# Shaping a minibinder against a Pseudomonas CdiI protein

The surface covered by the binder was a patch of helices and adjoining loops, where acidic side chains lay beside a cysteine, aromatic rings and exposed backbone. It belonged to a CdiI immunity protein domain-containing protein from Pseudomonas.

Target sequence: MKTDQYANLSRLLGCYFHQDWTEEFSDSNHVFEEIVKCEPLSCLRDSVKEIEHLLSQPMTETDYSEIMTTTLGCYFEPSSEHTHYSDWLSKMAIYFTSQQ

Starting minibinder, 93 residues: SERAVRRIQSVLERATRALREAGSPEHRRAAEIAAALLGMLNGGAPVRDVIRVFNEPDVRAFLERVAEESNLEIPNLLWTLARLLEKERRRLQ

Structure prediction before any mutation:
């Protein structure tokens, strides 16, 4: 089963923010750093495009929660870092862009 | 490291269970591979042996094909496994 529109983002979120990600990483910033360290620049660029597309959609935080958990397989909980999915995704895109 | 091996074991346990629950002949064969890798680690085999088996082209291609035909949980577990094994491979070099 494929999520073609967000395939790159879904892979990154699913395998980095996996079920036990807090045992591997102390916070989401450390995950972002690992992604930049381990993934090719094309992956970072494609992820930024997918994030920008997602953020361009007229969505509530409830809509984000459903998409992020059920469609994209992400185990990050925004309340754990006192944030919202939209702000968190923006932070990720900004960071990846700064590393290109 | 011991923590990295335990994470790999945890992912293998979950992958084995999810593949068995999917129930098709291909999913059951994939579950046998995951269980065999887990058995190697539980029996004390070095993680480099698990990495080598996982990266055998026939094994890797089969698991990727199974992931493509599965619900999101299975590809996520297999992608996580692949990432954790690659991380250990790099550390060992």
């Amino acid at each position: 089963m494929k999520t073609d529109q967000y395939a790159n983002l879904s892979r990154l979120l699913g395998c980095y923010f996996h079920q036990d990600w807090t045992e591997e990483f102390s916070d989401s910033n450390h995950v972002f750093e690992e992604i930049v360290k381990c993934e090719p620049l094309s992956c970072l660029r494609d992820s930024v495009k997918e994030i920008e597309h997602l953020l361009s959609q007229p969505m509530t935080e409830t809509d984000y929660s459903e998409i992020m958990t059920t469609t994209l397989g992400c185990y990050f909980e925004p309340s754990s870092e006192h944030t919202h999915y939209s702000d968190w995704l923006s932070k990720m895109a900004i960071y990846f862009t700064s590393q290109q | 490291s011991e923590r990295a091996v335990r994470r790999i074991q945890s992912v293998l346990e979950r992958a084995t269970r999810a593949l068995r629950e999917a129930g098709s002949p291909e999913h059951r064969r994939a579950a046998e591979i995951a269980a065999a890798l887990l058995g190697m680690l539980n029996g004390g085999a070095p993680v480099r042996d698990v990495i080598r088996v996982f990266n055998e082209p026939d094994v890797r291609a089969f698991l990727e094909r199974v992931a493509e035909e599965s619900n999101l949980e299975i590809p996520n577990l297999l992608w996580t496994l692949a990432r954790l094994l690659e991380k250990e491979r790099r550390r060992l070099q």

At the start, the binder's first helix met target Gln19, Asp20, Glu23 and Glu24. Its fifth helix crossed target Arg11, Gly14, Cys15, Tyr16 and His18, also reaching Glu24. All structures and outcomes here were predicted by computer, and none was measured. Every mutation was in the binder.

## 1. Leu72Phe and Asn76Thr

Loop residue Leu72 rested on target Thr71, while Asn76 in helix 5 grazed target Gly14 and Gly73. With Leu72Phe and Asn76Thr, the design underperformed the start in silico. Thr76 settled against Gly14, but Phe72 found no lasting partner, which may have outweighed that gain.

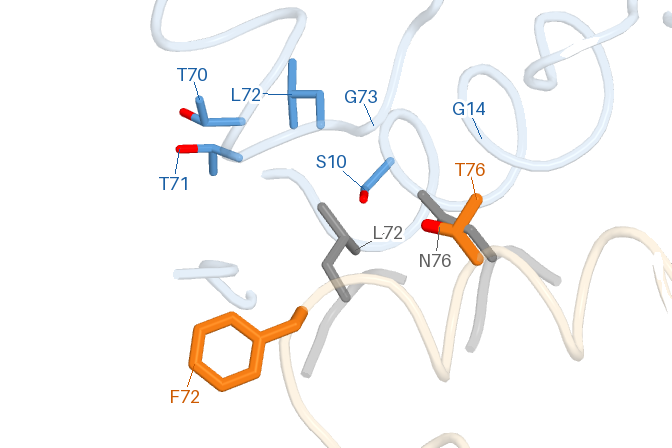
Leu72Phe and Asn76Thr, with old side chains gray and new ones orange, near target Gly14, Thr71 and Gly73 in blue. Only one of the repeated predictions is pictured each time, with dashes for its possible hydrogen bonds; some don't hold up in repeat predictions, and the text doesn't count them.

## 2. Glu69Leu and Thr80Asn

Glu69 in helix 4 had no steady contact. Thr80 in helix 5 hydrogen-bonded to the backbone of target Gly14 and lay against Cys15 and His18. This design was predicted to bind more weakly than the start. Asn80 kept only His18, suggesting that threonine's short hydroxyl arm suited the target backbone better.

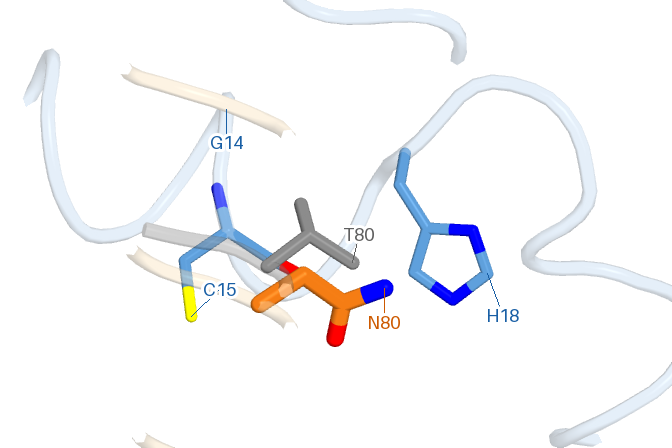
Thr80Asn beside target Gly14, Cys15 and His18.

## 3. Arg14Lys and Trp79Met

Arg14 in helix 1 hydrogen-bonded to target Gln19 and formed a salt bridge with Asp20, while Trp79 in helix 5 leaned on target Arg11. The pair of mutations was predicted to be neutral, and the start remained the current lead. Lys14 lost the hydrogen bond but kept the bridge, and Met79 still met Arg11, so the essential chemistry apparently survived.

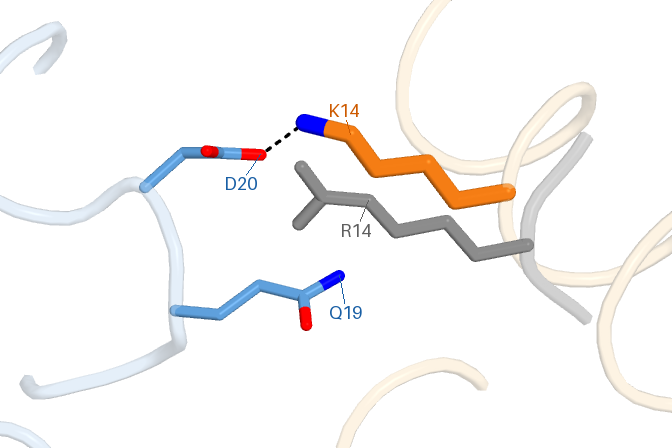
Arg14Lys with target Gln19 and Asp20.

## 4. Thr80Ser and Leu84Phe

In helix 5, Thr80 held the target backbone and Leu84 brushed target Glu24. Replacing them was predicted to be deleterious. Phe84 reached target His18, but Ser80 lost the backbone bond, as did binder Arg7 at target Glu23. Threonine's methyl group may have helped seat the helix.

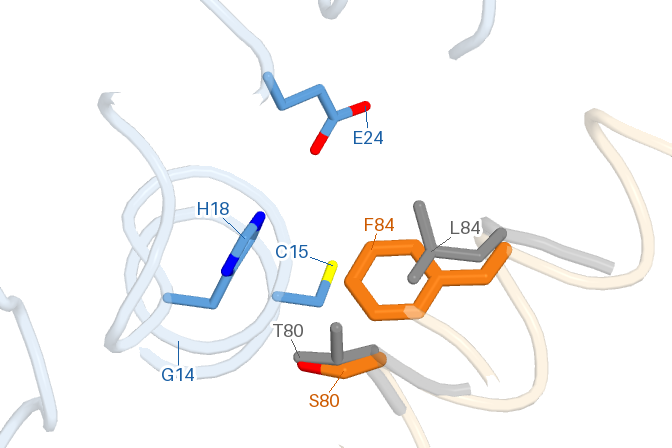
Thr80Ser and Leu84Phe near target Gly14, Cys15, His18 and Glu24.

## 5. Arg14Tyr and Ser70Leu

Arg14 paired with target Asp20, whereas loop residue Ser70 had no steady partner. The variant was expected to be a far weaker binder. It could not be placed reliably on the target, perhaps because tyrosine offered no charge for the aspartate.

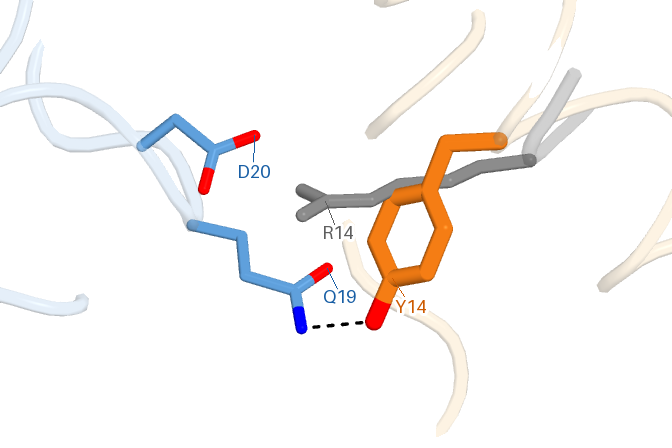
Arg14Tyr with target Gln19 and Asp20.

## 6. Asn42Asp and Leu77Gln

Neither Asn42 in helix 2 nor Leu77 in helix 5 touched the target consistently. The design outperformed the start in silico and became the current lead. Gln77 skimmed target Gln19, Asp42 stayed unengaged, and binder Leu72 gained contact with target Gly73. These small shifts did not clearly explain the gain.

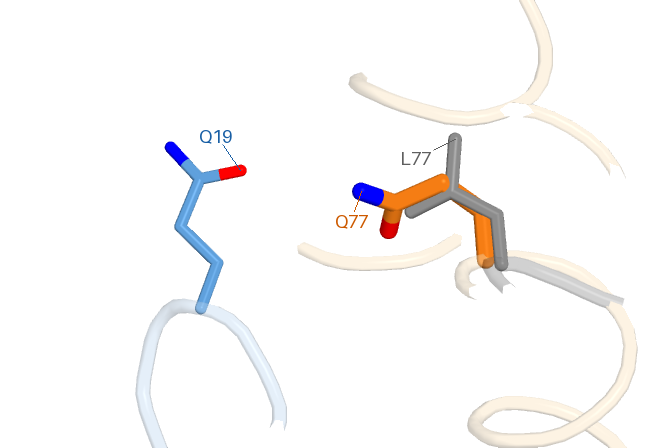
Leu77Gln near target Gln19.

## 7. Arg14Leu and Leu72Tyr

Arg14 supplied the bridge to target Asp20, and binder Leu72 lay along target Thr71, Leu72 and Gly73. This design was predicted to bind much more weakly than the current lead. Leu14 merely grazed target Gln19, and Tyr72 target Thr70. The lost charge pair was a likely cause, though the loop changed too.

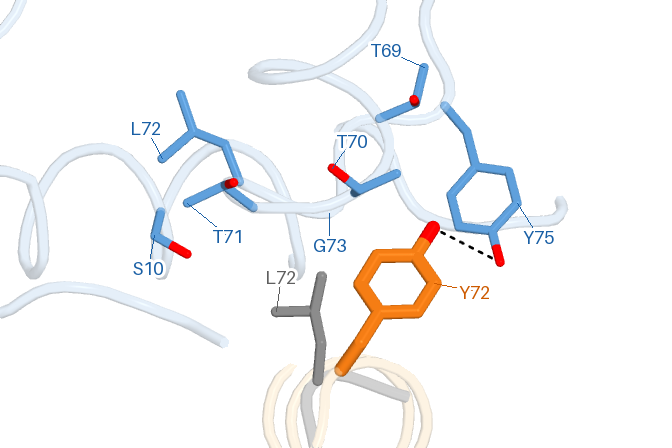
Leu72Tyr near target Thr70, Thr71, Leu72 and Gly73.

## 8. Leu72Ser and Arg83Trp

Leu72 lay around target Thr71. Arg83 in helix 5 hydrogen-bonded to target His18 and the Cys15 backbone, touched Tyr16 and Phe25, and paired with Glu24. The mutations were predicted to be strongly deleterious. No dependable binding arrangement emerged, plausibly because a rigid, uncharged ring could not replace arginine's polar network.

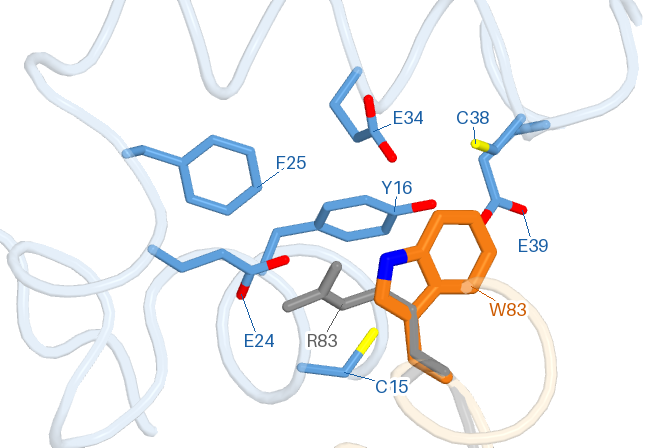
Arg83Trp, laid onto the earlier design's pose, near target Cys15, Tyr16, Glu24 and Phe25.

## 9. Thr80Tyr and Leu84Lys

Thr80 sat against target Gly14 and His18, with Leu84 at the fringe of Glu24. The design underperformed by a wide margin in silico. Its position on the target was uncertain, but tyrosine may have been too large for a site so near the backbone.

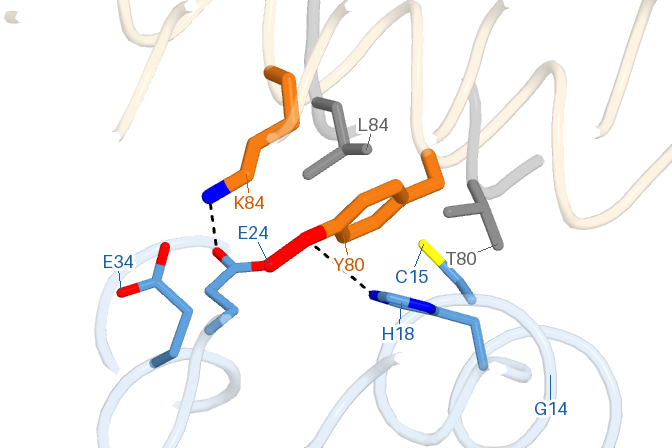
Thr80Tyr and Leu84Lys with target Gly14, Cys15, His18 and Glu24.

## 10. Phe54His and Leu72Gln

Phe54 in helix 3 had no steady target contact, while Leu72 covered target Thr71 through Gly73. Predicted to bind more tightly, this design became the current lead. His54 stayed off the target, and Gln72 only brushed target Thr70 and Thr71. Binder Thr80 regained packing against target Cys15, while Arg83 lost its bond to His18. Any benefit may have been indirect.

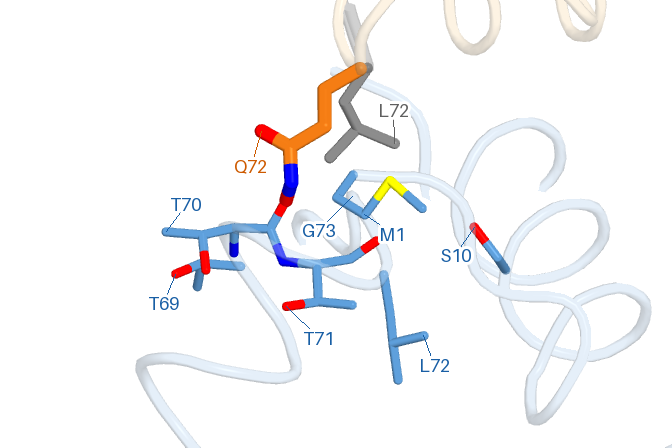
Leu72Gln near target Thr70, Thr71 and Gly73.

## 11. Arg7Lys and Gln72Asn

Arg7 in helix 1 hydrogen-bonded to the backbone of target Glu23 and rested on Glu24, while Gln72 skimmed target Thr70 and Thr71. A much weaker binder was expected from this pair. Lys7 touched both glutamates without the hydrogen bond, and Asn72 lost steady contact. Such modest changes left the size of the drop unexplained.

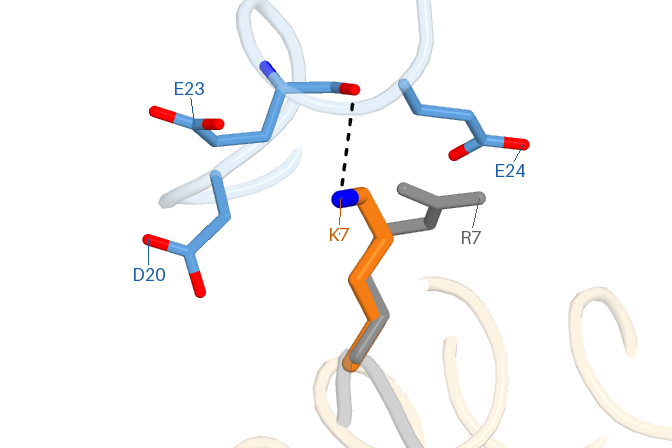
Arg7Lys beside target Asp20, Glu23 and Glu24.

## 12. Arg7Leu and Trp79Arg

Here Arg7, bonded to target Glu23, changed alongside Trp79, which lay on target Arg11. Together the mutations were predicted to be beneficial, and both entered the current lead. Leu7 rested on target Glu24 and Arg79 on Arg11. The Glu23 hydrogen bond thus seemed dispensable, although neither mutation could be credited alone.

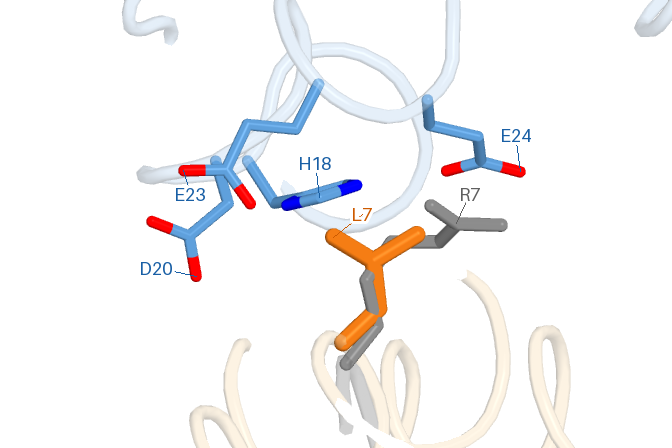
Arg7Leu near target Glu23 and Glu24.

## 13. Arg14His and Leu84Asp

Arg14 still bridged to target Asp20, and Leu84 bordered target Glu24. In silico, the design underperformed the current lead severely. It had no reliable placement. Mostly neutral histidine probably gave up the bridge, and aspartate may have repelled Glu24.

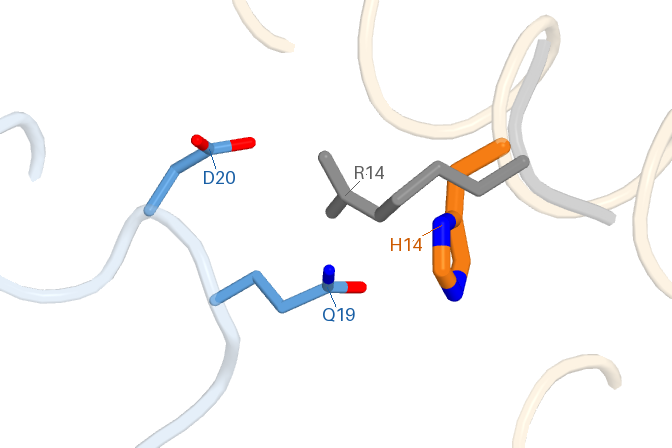
Arg14His, laid onto the earlier design's pose, with target Gln19 and Asp20.

## 14. Arg3Met and Thr80Ser

Arg3 in helix 1 grazed target Glu23, while Thr80 engaged target Gly14, Cys15 and His18. The variant was predicted to bind more weakly. Met3 remained marginal. Ser80 bonded to the backbone of Gly14 and Cys15 but lost the packing, again suggesting a role for threonine's methyl group.

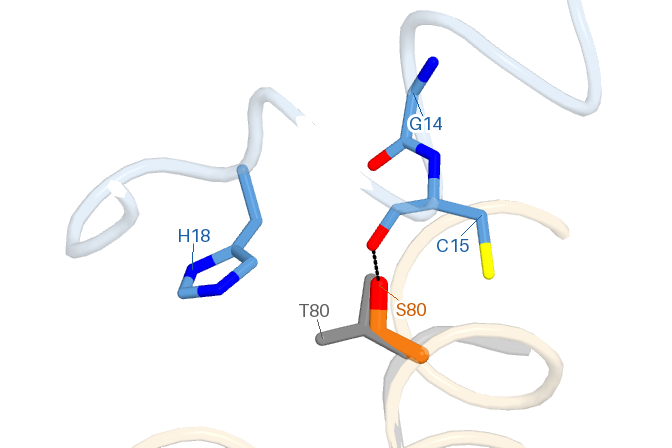
Thr80Ser beside target Gly14, Cys15 and His18.

## 15. Glu73Lys and Arg83Lys

Glu73 in helix 5 had no steady partner, whereas Arg83 engaged target Cys15, Tyr16 and Glu24. The pair was predicted to be highly deleterious. Lys73 made no lasting contact. Lys83 kept the packing and salt bridge but lost the Cys15 backbone bond, so charge alone was probably insufficient there.

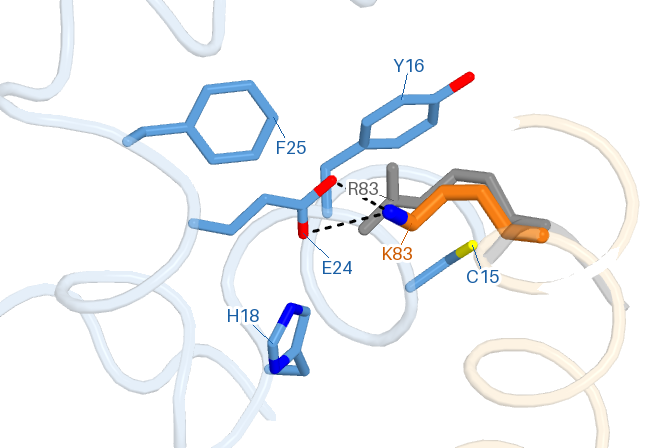
Arg83Lys with target Cys15, Tyr16 and Glu24.

## 16. Asn76Asp and Gln77Thr

Asn76 now rested on target Gly14, and Gln77 brushed target Gln19. This design was expected to be a weaker binder. Asp76 stayed on Gly14, Thr77 disengaged, and binder Thr80 traded packing on target Cys15 for a backbone bond. A negative charge near the target backbone may have been costly.

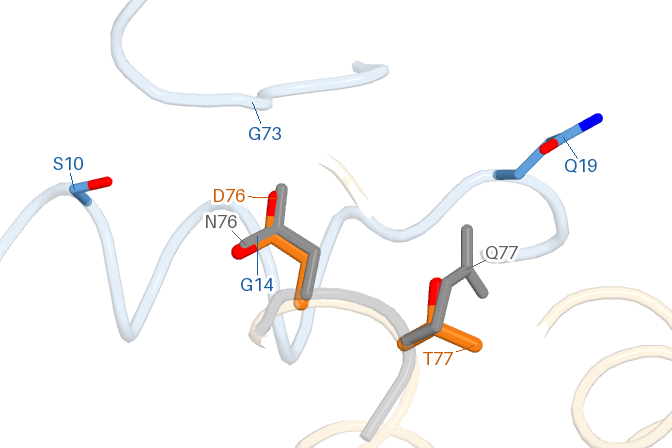
Asn76Asp and Gln77Thr near target Gly14, Gln19 and Gly73.

## 17. Leu37Met and Gln77Asp

Leu37 in helix 2 lacked steady contact, and Gln77 only skimmed target Gln19. The mutations were predicted to be neutral and were not kept. Neither new residue engaged the target, though binder Ser10 and Glu73 gained hydrogen bonds to target Asp20 and Tyr75, respectively. The light touch on Gln19 apparently mattered little.

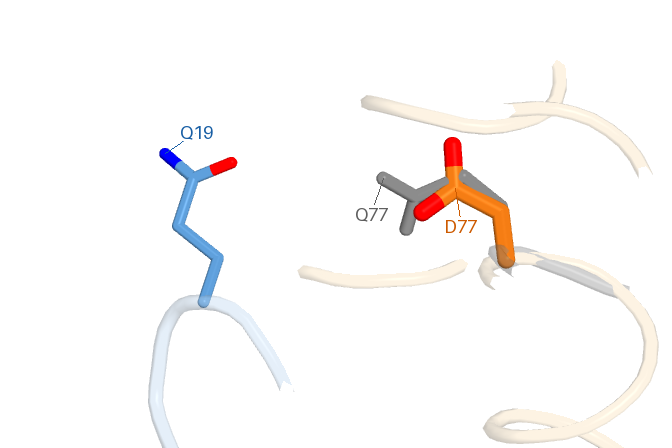
Gln77Asp near target Gln19.

## 18. Arg17Glu and Arg48Glu

Arg17 in helix 1 and Arg48 in helix 3 had no lasting target partners. With their charges reversed, the design performed about like the current lead in silico and was set aside. The glutamates were also unengaged, probably too distant for their charge to matter.

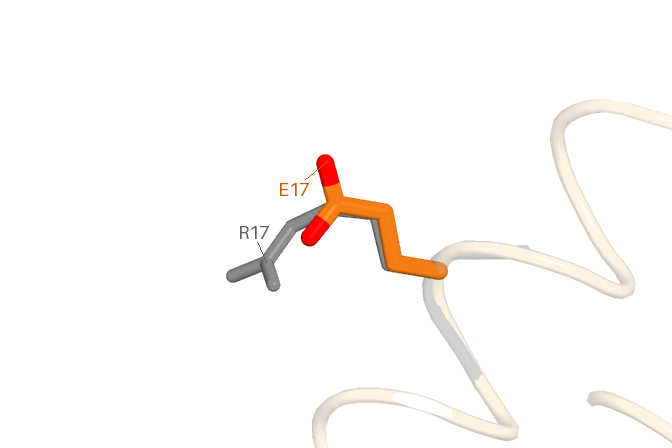
Arg17Glu, with no target residue close enough to be drawn.

## 19. Ala15Leu and Thr80Arg

Ala15 in helix 1 had no steady contact, while Thr80 held the backbone of target Gly14. The design was predicted to bind far more weakly. Leu15 stayed unengaged, and Arg80 left Gly14 to bond with target His18 and Glu24. Binder Arg83 lost target Cys15 and gained a bridge to Glu34, while binder Lys87 lost its bridge to Glu24. The long side chain seemingly disrupted its neighbours.

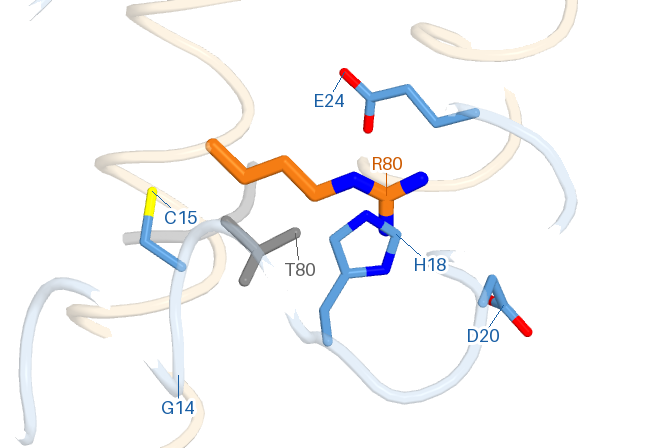
Thr80Arg with target Gly14, Cys15, His18 and Glu24.

## The final design and what this target wanted

Design 12 was the best overall and was predicted to bind far more tightly than the start. It carried Arg7Leu, Asn42Asp, Phe54His, Leu72Gln, Leu77Gln and Trp79Arg, and its interface was modelled with confidence.

Final sequence: SERAVRLIQSVLERATRALREAGSPEHRRAAEIAAALLGMLDGGAPVRDVIRVHNEPDVRAFLERVAEESNQEIPNQLRTLARLLEKERRRLQ

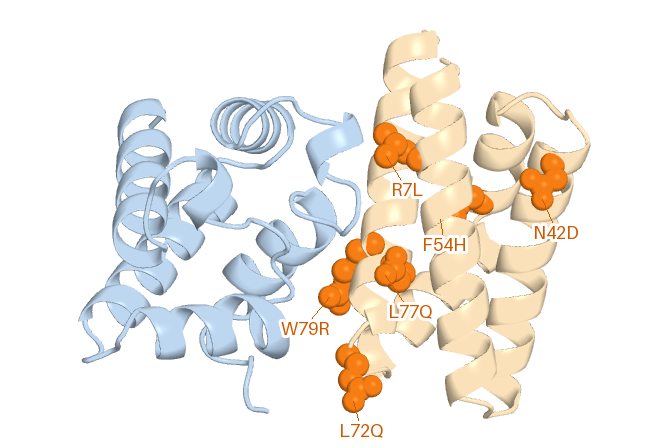
The whole final complex, with the target pale blue, the binder pale orange and side chains that differ from the start as orange spheres.

Because mutations came in pairs, preferences at single positions remained inferences. The predictions favored an interface built on binder positions 14, 80 and 83. Position 14 called for a long, positive side chain facing target Asp20, with lysine apparently tolerated. Position 80 favored threonine, which combined a backbone bond to target Gly14 with packing against Cys15 and His18. Position 83 favored arginine, which reached both the target's Cys15 backbone and Glu24.

Around these, binder Lys87 paired with target Glu24 and Asn76 covered Gly14. Leucine was accepted at position 7, as were several long side chains at 79, and polar residues accompanied gains at 72 and 77. The predictions argued against removing the charge at 14, enlarging or trimming Thr80, or replacing Arg83 even with lysine, and more tentatively against acidic residues at 76 and 84.